The site on the Inhibitor I9 domain-containing protein from Longimicrobium poses a mixed chemical problem. Hydrophobic side chains on its strands lie among acidic groups and loops with exposed backbone, so a binder has to cover nonpolar surface without leaving polar atoms unpaired. The binder examined here was a 115-residue nanobody. Every structure and binding outcome below was computed, and none was measured.

Target sequence: MADPGTPSYIVVFVDGTAPDAVVDALAAEHGFTPKHVFRNALQGFAAELAPEALDAVRRHPAVKYVEHDAPARVMGE

Starting nanobody: QVQLQESGGGLVQAGGSLRLSCAVSGITVSLYIMYWYRQAPGKQRELVAIILRRGYTSYADSAKGRFTISRDNTKNTVYLQMDNLKPEDTAVYYCNASNESASYWGQGTQVTVSS

This is the structural model for those sequences.
Amino acid sequence: MADPGTPSYIVVFVDGTAPDAVVDALAAEHGFTPKHVFRNALQGFAAELAPEALDAVRRHPAVKYVEHDAPARVMGE
Amino acid sequence: QVQLQESGGGLVQAGGSLRLSCAVSGITVSLYIMYWYRQAPGKQRELVAIILRRGYTSYADSAKGRFTISRDNTKNTVYLQMDNLKPEDTAVYYCNASNESASYWGQGTQVTVSS
Repeated sequence: MADPGTPSYIVVFVDGTAPDAVVDALAAEHGFTPKHVFRNALQGFAAELAPEALDAVRRHPAVKYVEHDAPARVMGE
Repeated sequence: QVQLQESGGGLVQAGGSLRLSCAVSGITVSLYIMYWYRQAPGKQRELVAIILRRGYTSYADSAKGRFTISRDNTKNTVYLQMDNLKPEDTAVYYCNASNESASYWGQGTQVTVSS
């Protein structure tokens, strides 16, 4: 069971993006920790993003689009 | 009610292949992000493959080039084709359907790869 959750997102980069460099820069600037970095087939990352971070990610030129994922389900609800 | 039911696991020799199926009822798979995870004894559960709503796919480094996730919307089923299997692929494999409101898990299917 994952921790009780903040909204999670899958961020998809435009083709040809170097995902590690972009993820590292965004994470450092906006204060999140990536849960996964996608390097194979699609490039992108998964993370819980606060509203300000989500806004910044959506505006970044390397970001193609963002999918909303589920927050972690609280065990025993 | 929502059900995810994995099948297709079993015992296979190293170098062999298996196809896992995740048959889904109660939801439409194309409206969810679909994941395959695996968990070996004593290890953390790890992401193996993902297929996004739009059909984009990605894979863990350990699965790259050997595993393929796919989705059949007419059968409401997600697959994991596993080729060139190795003993380190031995684990319980789980499918997961997730969207902004909910996350649903299957019960898992055991894959055992012998040398």

Numbering runs sequentially along each chain rather than by an antibody scheme. All changes were made in the nanobody, and each variant was built on and compared with the current lead, initially the starting design.

## Tyr35Phe + Leu52Arg

As a result of Tyr35Phe + Leu52Arg, much predicted affinity was lost. In CDR1, Tyr35 had hydrogen-bonded to target Asp69, while Leu52 in CDR2 had rested against target Ile10, Leu42 and Glu67. The variant could not be placed reliably. Removing the hydroxyl or bringing charge to a largely nonpolar patch could each have been responsible.

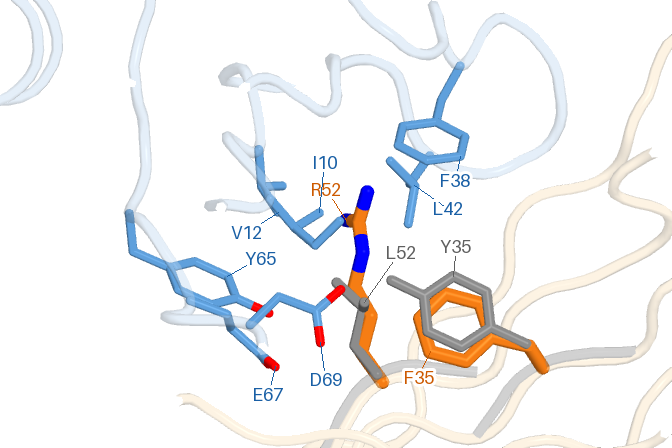
Tyr35Phe + Leu52Arg overlaid on the lead's pose near target Ile10, Glu67 and Asp69, with old side chains gray, new ones orange and target residues blue. Only one of the repeated predictions is pictured each time, with dashes for its possible hydrogen bonds; the description keeps to bonds found in a majority of the models.

## Ile50Trp + Tyr59Ala

Ile50Trp + Tyr59Ala had a severe predicted cost for complex formation. Within CDR2, Ile50 had lain against target Phe38, and the backbone of Tyr59 had bonded to target Asn40. No dependable pose emerged. Alanine retains that backbone, so crowding by tryptophan was a plausible cause, although losing the tyrosine ring may also have mattered.

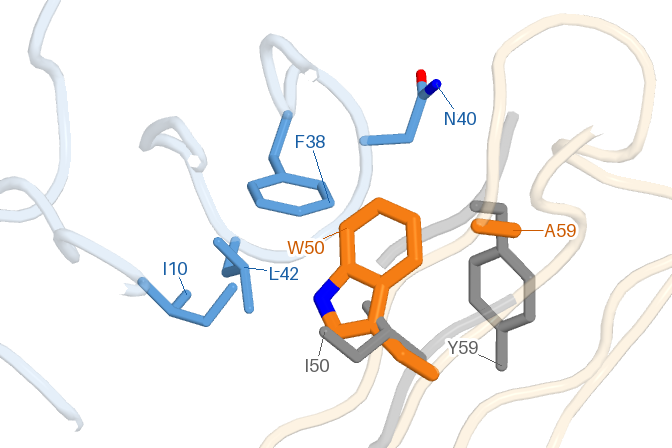
Ile50Trp + Tyr59Ala overlaid on the lead's pose near target Phe38 and Asn40.

## Tyr56Ala

The Tyr56Ala change was predicted to help binding, and this variant became the lead. The CDR2 tyrosine had touched target Leu42 and Tyr65 and hydrogen-bonded to target Lys64, whereas alanine kept only the Leu42 contact. Binder Ile33 lost touch with target Glu67, but the backbone of binder Arg54 gained a bond to it. Removing the ring may have let the loop settle against the target strand.

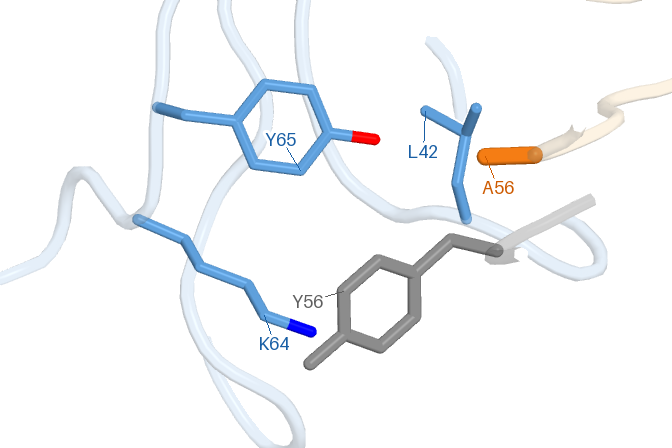
Tyr56Ala beside target Leu42, Lys64 and Tyr65.

## Ser58Arg + Ser98Phe

With Ser58Arg + Ser98Phe, predicted affinity fell steeply. Ser58 in CDR2 had sat against target Phe38 and Leu42 and bonded to the backbone of target Asn40. Ser98 in CDR3 had bonded to target Asp69. The complex was no longer modelled with confidence, and either bulky replacement might have disrupted a close polar contact.

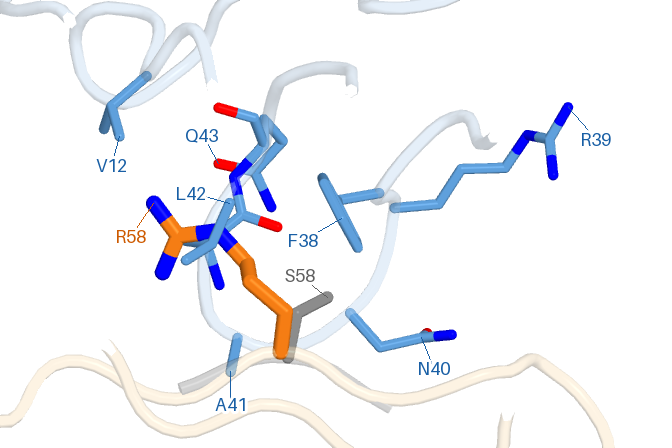
Ser58Arg overlaid on the lead's pose near target Phe38, Asn40 and Leu42.

## Ser98Lys

For Ser98Lys alone, the computed consequence was a large loss of binding. Lysine might have replaced the serine's hydrogen bond to target Asp69 with a salt bridge, but no credible pose was found. A short hydroxyl apparently suited this position better than a long cation.

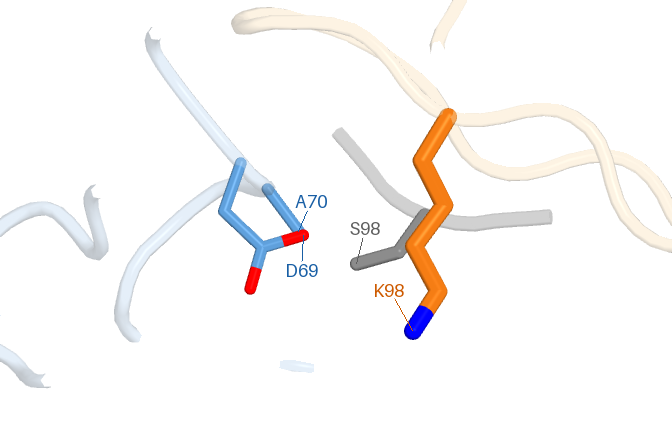
Ser98Lys near target Asp69 and Ala70.

## Ser58Asp

The Ser58Asp change was predicted to hurt binding. Aspartate kept the serine's contacts and extended its hydrogen bonding to the backbone of target Arg39 and Ala41, while binder Tyr59 lost contact with that alanine. The added bonds may not have repaid the cost of stripping water from a carboxylate held on so short a side chain.

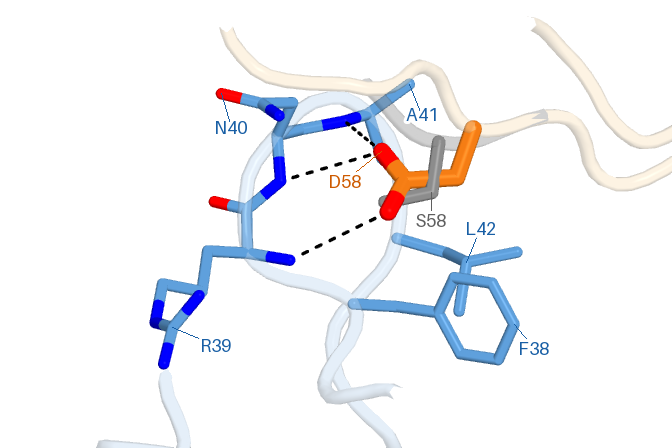
Ser58Asp beside the target segment from Phe38 to Leu42.

## Thr57Trp + Ser58Glu

As a result of Thr57Trp + Ser58Glu, predicted affinity rose greatly, and both CDR2 changes were carried forward. Thr57 had paired backbone to backbone with target Leu42, whereas tryptophan lay against target Ala41. Glu58 kept the serine's packing and hydrogen-bonded to the backbone of target Asn40, Ala41 and Leu42, as well as to the Asn40 side chain. Framework Asp61 gained a salt bridge with target Arg39.

Backbone NH groups are natural partners for a carboxylate, and glutamate's extra methylene may have allowed a better approach than aspartate's shorter reach. Neither change was tested alone, however, so the credit belonged to the pair.

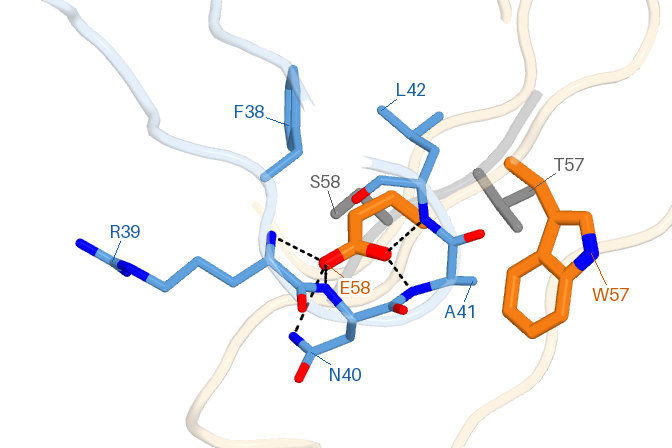
Thr57Trp + Ser58Glu beside target Asn40, Ala41 and Leu42.

## Leu52Lys

Leu52Lys carried a heavy predicted penalty for complex formation. In the current lead, leucine nestled against target Ile10, Tyr65 and Glu67, but with lysine the pose became uncertain. Together with the earlier arginine variant, this suggested that the nearby acid could not compensate for lost hydrophobic packing.

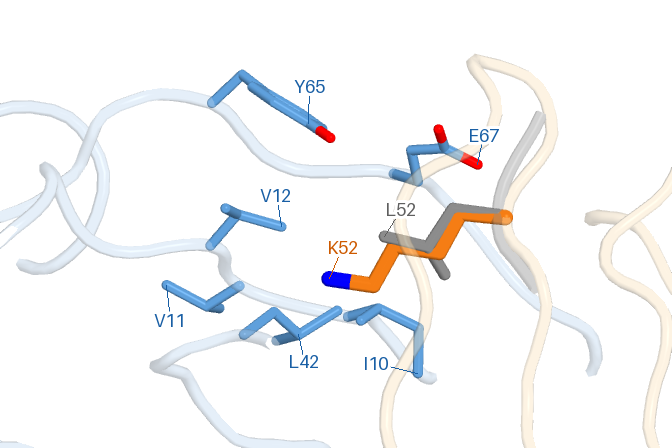
Leu52Lys overlaid on the lead's pose near target Ile10, Tyr65 and Glu67.

## Ser98Pro + Ala102Ser

The Ser98Pro + Ala102Ser changes in CDR3 were expected to weaken binding. Proline touched target Asp69 without the serine's hydrogen bond, and Ser102 gave up the alanine's faint contacts with target Ala70 and Val74. Binder Asn99 lost its backbone bond to target Ala70, and binder Glu100 left target His68. Proline may have reshaped the loop, although its effect was not isolated.

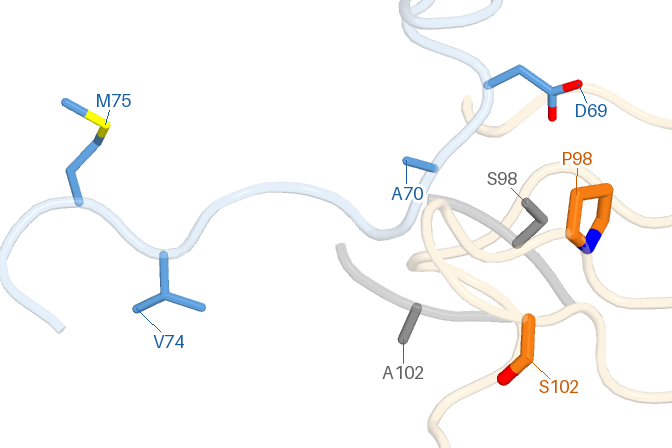
Ser98Pro + Ala102Ser near target Asp69, Ala70 and Val74.

## Arg54Tyr + Ser98Arg

Following Arg54Tyr + Ser98Arg, predicted affinity dropped sharply. In CDR2, Tyr54 preserved the arginine's packing on target Tyr65 and its backbone bond to target Glu67. Arg98 formed a salt bridge with target Asp69 and reached target Ala72, but binder Tyr35 no longer packed against that aspartate, nor binder Ile50 against target Ile10. These small shifts did not clearly explain so large a loss.

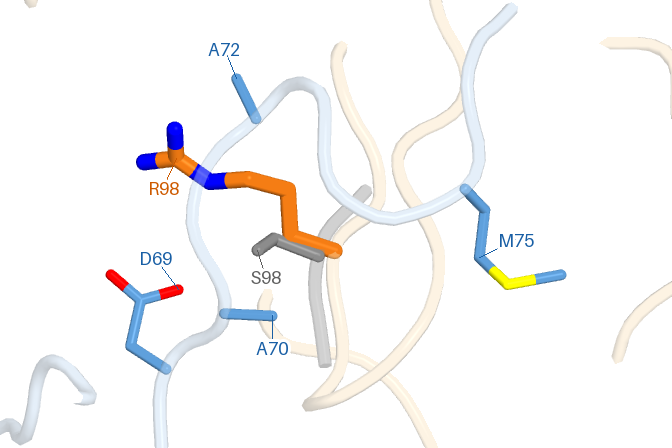
Ser98Arg near target Asp69 and Ala72.

## Trp57Phe + Tyr59His

The modelled consequence of Trp57Phe + Tyr59His was a loss of binding. Phenylalanine still covered target Ala41, but histidine kept none of the tyrosine's hold on target Asn40. Binder Glu58 lost its bond to the Asn40 side chain, and binder Asp61 its salt bridge with target Arg39. Although framework Lys64 picked up contacts with target Asn40, the smaller rings seemed to support this loop less well.

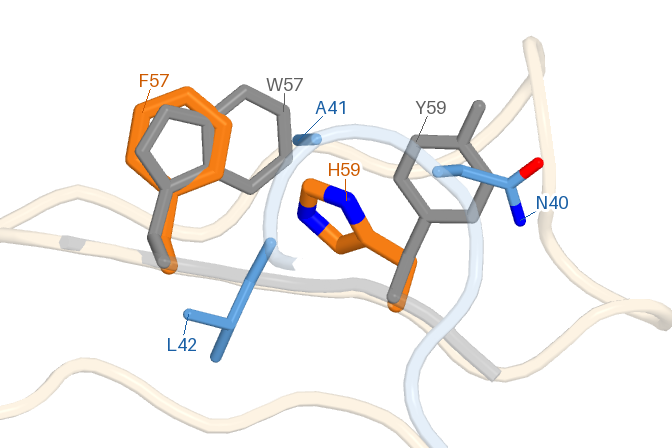
Trp57Phe + Tyr59His beside target Asn40 and Ala41.

## Tyr35Arg + Ser101Leu

The Tyr35Arg + Ser101Leu changes were predicted to help binding, and both entered the lead. Arg35 replaced the tyrosine's hydrogen bond and packing at target Asp69 with a salt bridge. In CDR3, Leu101 only grazed target Val74, as serine had. The gain came despite losses elsewhere, including the bridge from binder Asp61 to target Arg39. The new charge pair was the likelier explanation, but it was not tested separately.

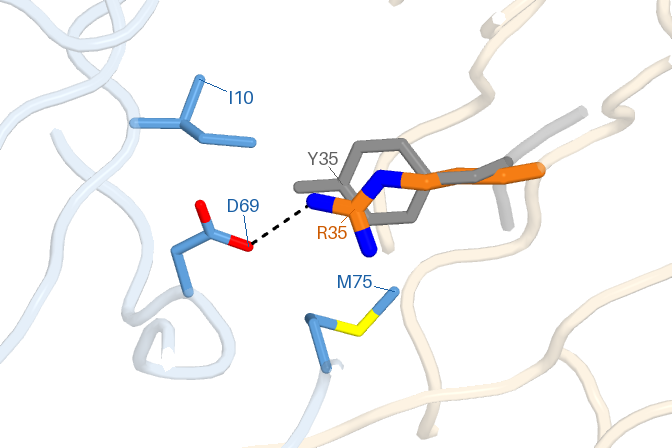
Tyr35Arg near target Asp69 and Met75.

## Arg35Gly + Arg54Thr

As a result of Arg35Gly + Arg54Thr, predicted affinity declined greatly, and the pose was left unresolved. Glycine could not maintain the salt bridge to target Asp69, and threonine offered less reach toward target Tyr65. Removing both arginines probably also weakened attraction to this acidic part of the target.

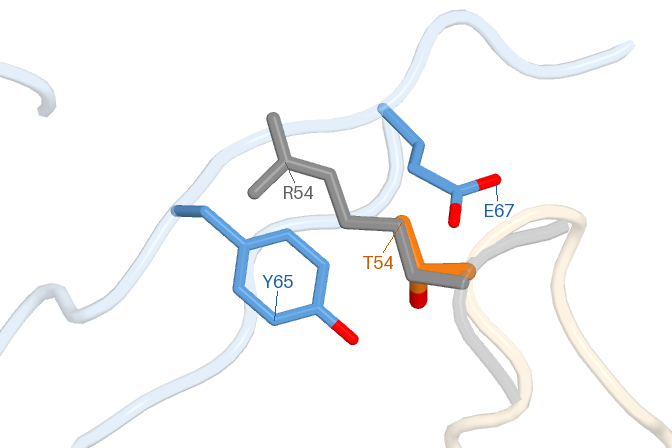
Arg54Thr overlaid on the lead's pose near target Tyr65 and Glu67.

## Arg35His + Tyr59Phe

Arg35His + Tyr59Phe brought a large predicted setback for complex formation. Histidine, shorter than arginine and mostly uncharged, scarcely reached target Asp69. Phe59 kept the tyrosine's contacts with target Asn40 but not with target Ala41. The lost salt bridge at position 35 seemed the more probable cause, and recovery of the bridge from binder Asp61 to target Arg39 did not compensate.

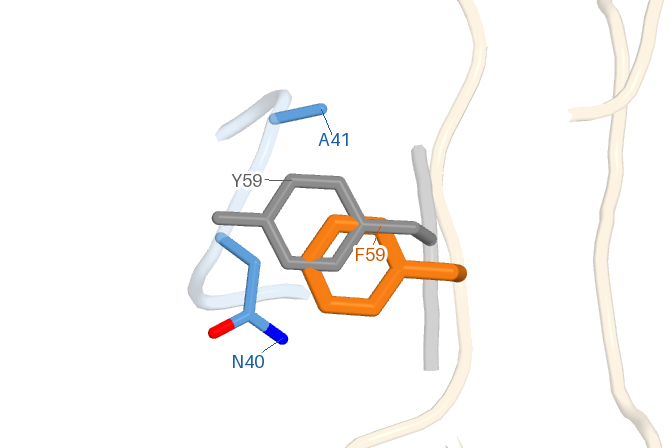
Tyr59Phe beside target Asn40 and Ala41.

## Asn99Gln + Ala102Val

The Asn99Gln + Ala102Val changes were predicted to hurt binding badly. Both CDR3 positions made only glancing contacts, with target Val74 or Ala70 beforehand and with Ala70 alone afterward. Such marginal differences did not account for the outcome.

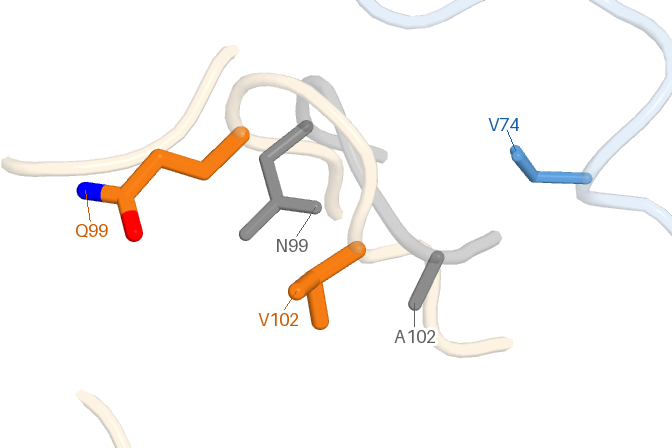
Asn99Gln + Ala102Val near target Val74.

## Leu52Asn + Glu100Thr

With Leu52Asn + Glu100Thr, much of the computed affinity disappeared. Leu52 had adjoined target Ile10 and Glu67, and Glu100 in CDR3 had leaned on target His68. No trustworthy pose remained. A polar amide in place of leucine fitted the earlier pattern at position 52, although threonine may have contributed.

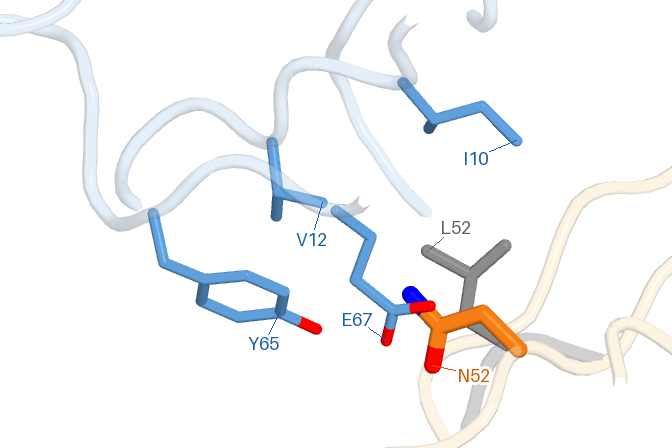
Leu52Asn overlaid on the lead's pose near target Ile10 and Glu67.

## Leu101Ile

Leu101Ile made essentially no difference to predicted complex formation, and leucine was retained. Either isomer merely brushed target Val74, so the position of the branch presumably mattered little at this edge of the interface.

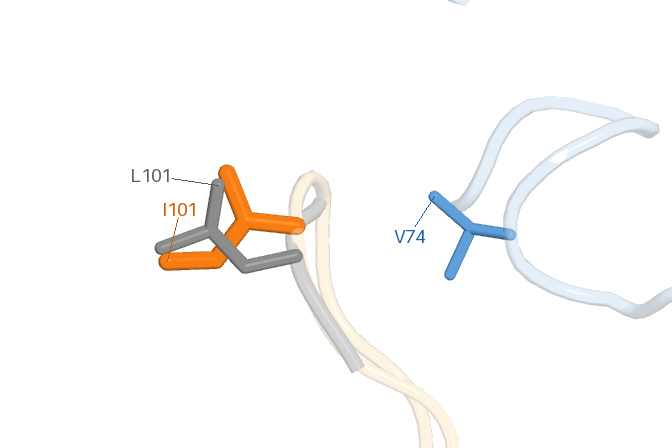
Leu101Ile near target Val74.

## Leu52Ala + Arg54Ile

The Leu52Ala + Arg54Ile changes were predicted to impair binding severely, and no convincing pose was obtained. Alanine was probably too small to fill the leucine's place against target Ile10, while isoleucine removed a long, charged side chain from beside target Tyr65. Their contributions could not be separated.

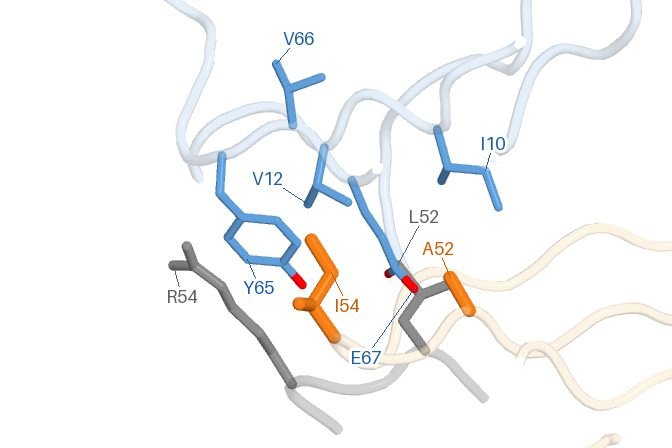
Leu52Ala + Arg54Ile overlaid on the lead's pose near target Ile10, Tyr65 and Glu67.

## Requirements of the site

The best design overall carried Tyr35Arg + Tyr56Ala + Thr57Trp + Ser58Glu + Ser101Leu. It was predicted to bind far better than the starting nanobody, and its interface was modelled with confidence.

Final sequence: QVQLQESGGGLVQAGGSLRLSCAVSGITVSLYIMRWYRQAPGKQRELVAIILRRGAWEYADSAKGRFTISRDNTKNTVYLQMDNLKPEDTAVYYCNASNELASYWGQGTQVTVSS

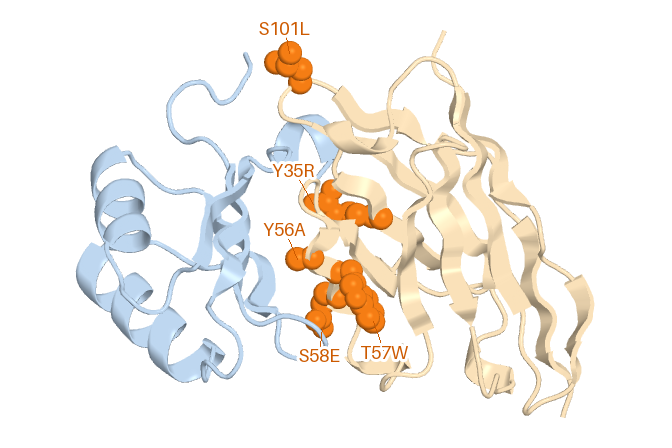
The final complex, with the target pale blue, the nanobody pale orange and side chains that differ from the start shown as orange spheres.

The predictions favored an interface carried mainly by CDR2. Against the target loop from Asn40 to Leu42, they preferred Glu58 accepting backbone hydrogen bonds, flanked by aromatic Trp57 and Tyr59, with a small residue at 56. Against the target strands, they favored hydrophobic Leu52 on Ile10 and Arg54 on Tyr65. Binder Arg53, which was never varied, formed a salt bridge with target Glu67. Target Asp69 was best served by arginine at binder position 35 with serine retained at 98, while position 101 accepted leucine or isoleucine.

The computed results argued against charged, polar or very small residues at 52, aspartate or arginine at 58, and long cations or proline at 98. They also discouraged enlarging Ile50, altering Asn99 and Ala102, or giving up Arg35, Arg54 or Tyr59. Many of these cautions rested on paired changes, and the cases tested singly were Lys52, Asp58 and Lys98. Overall, the models favored complementary charges only where the side chain's length and surroundings also suited the target.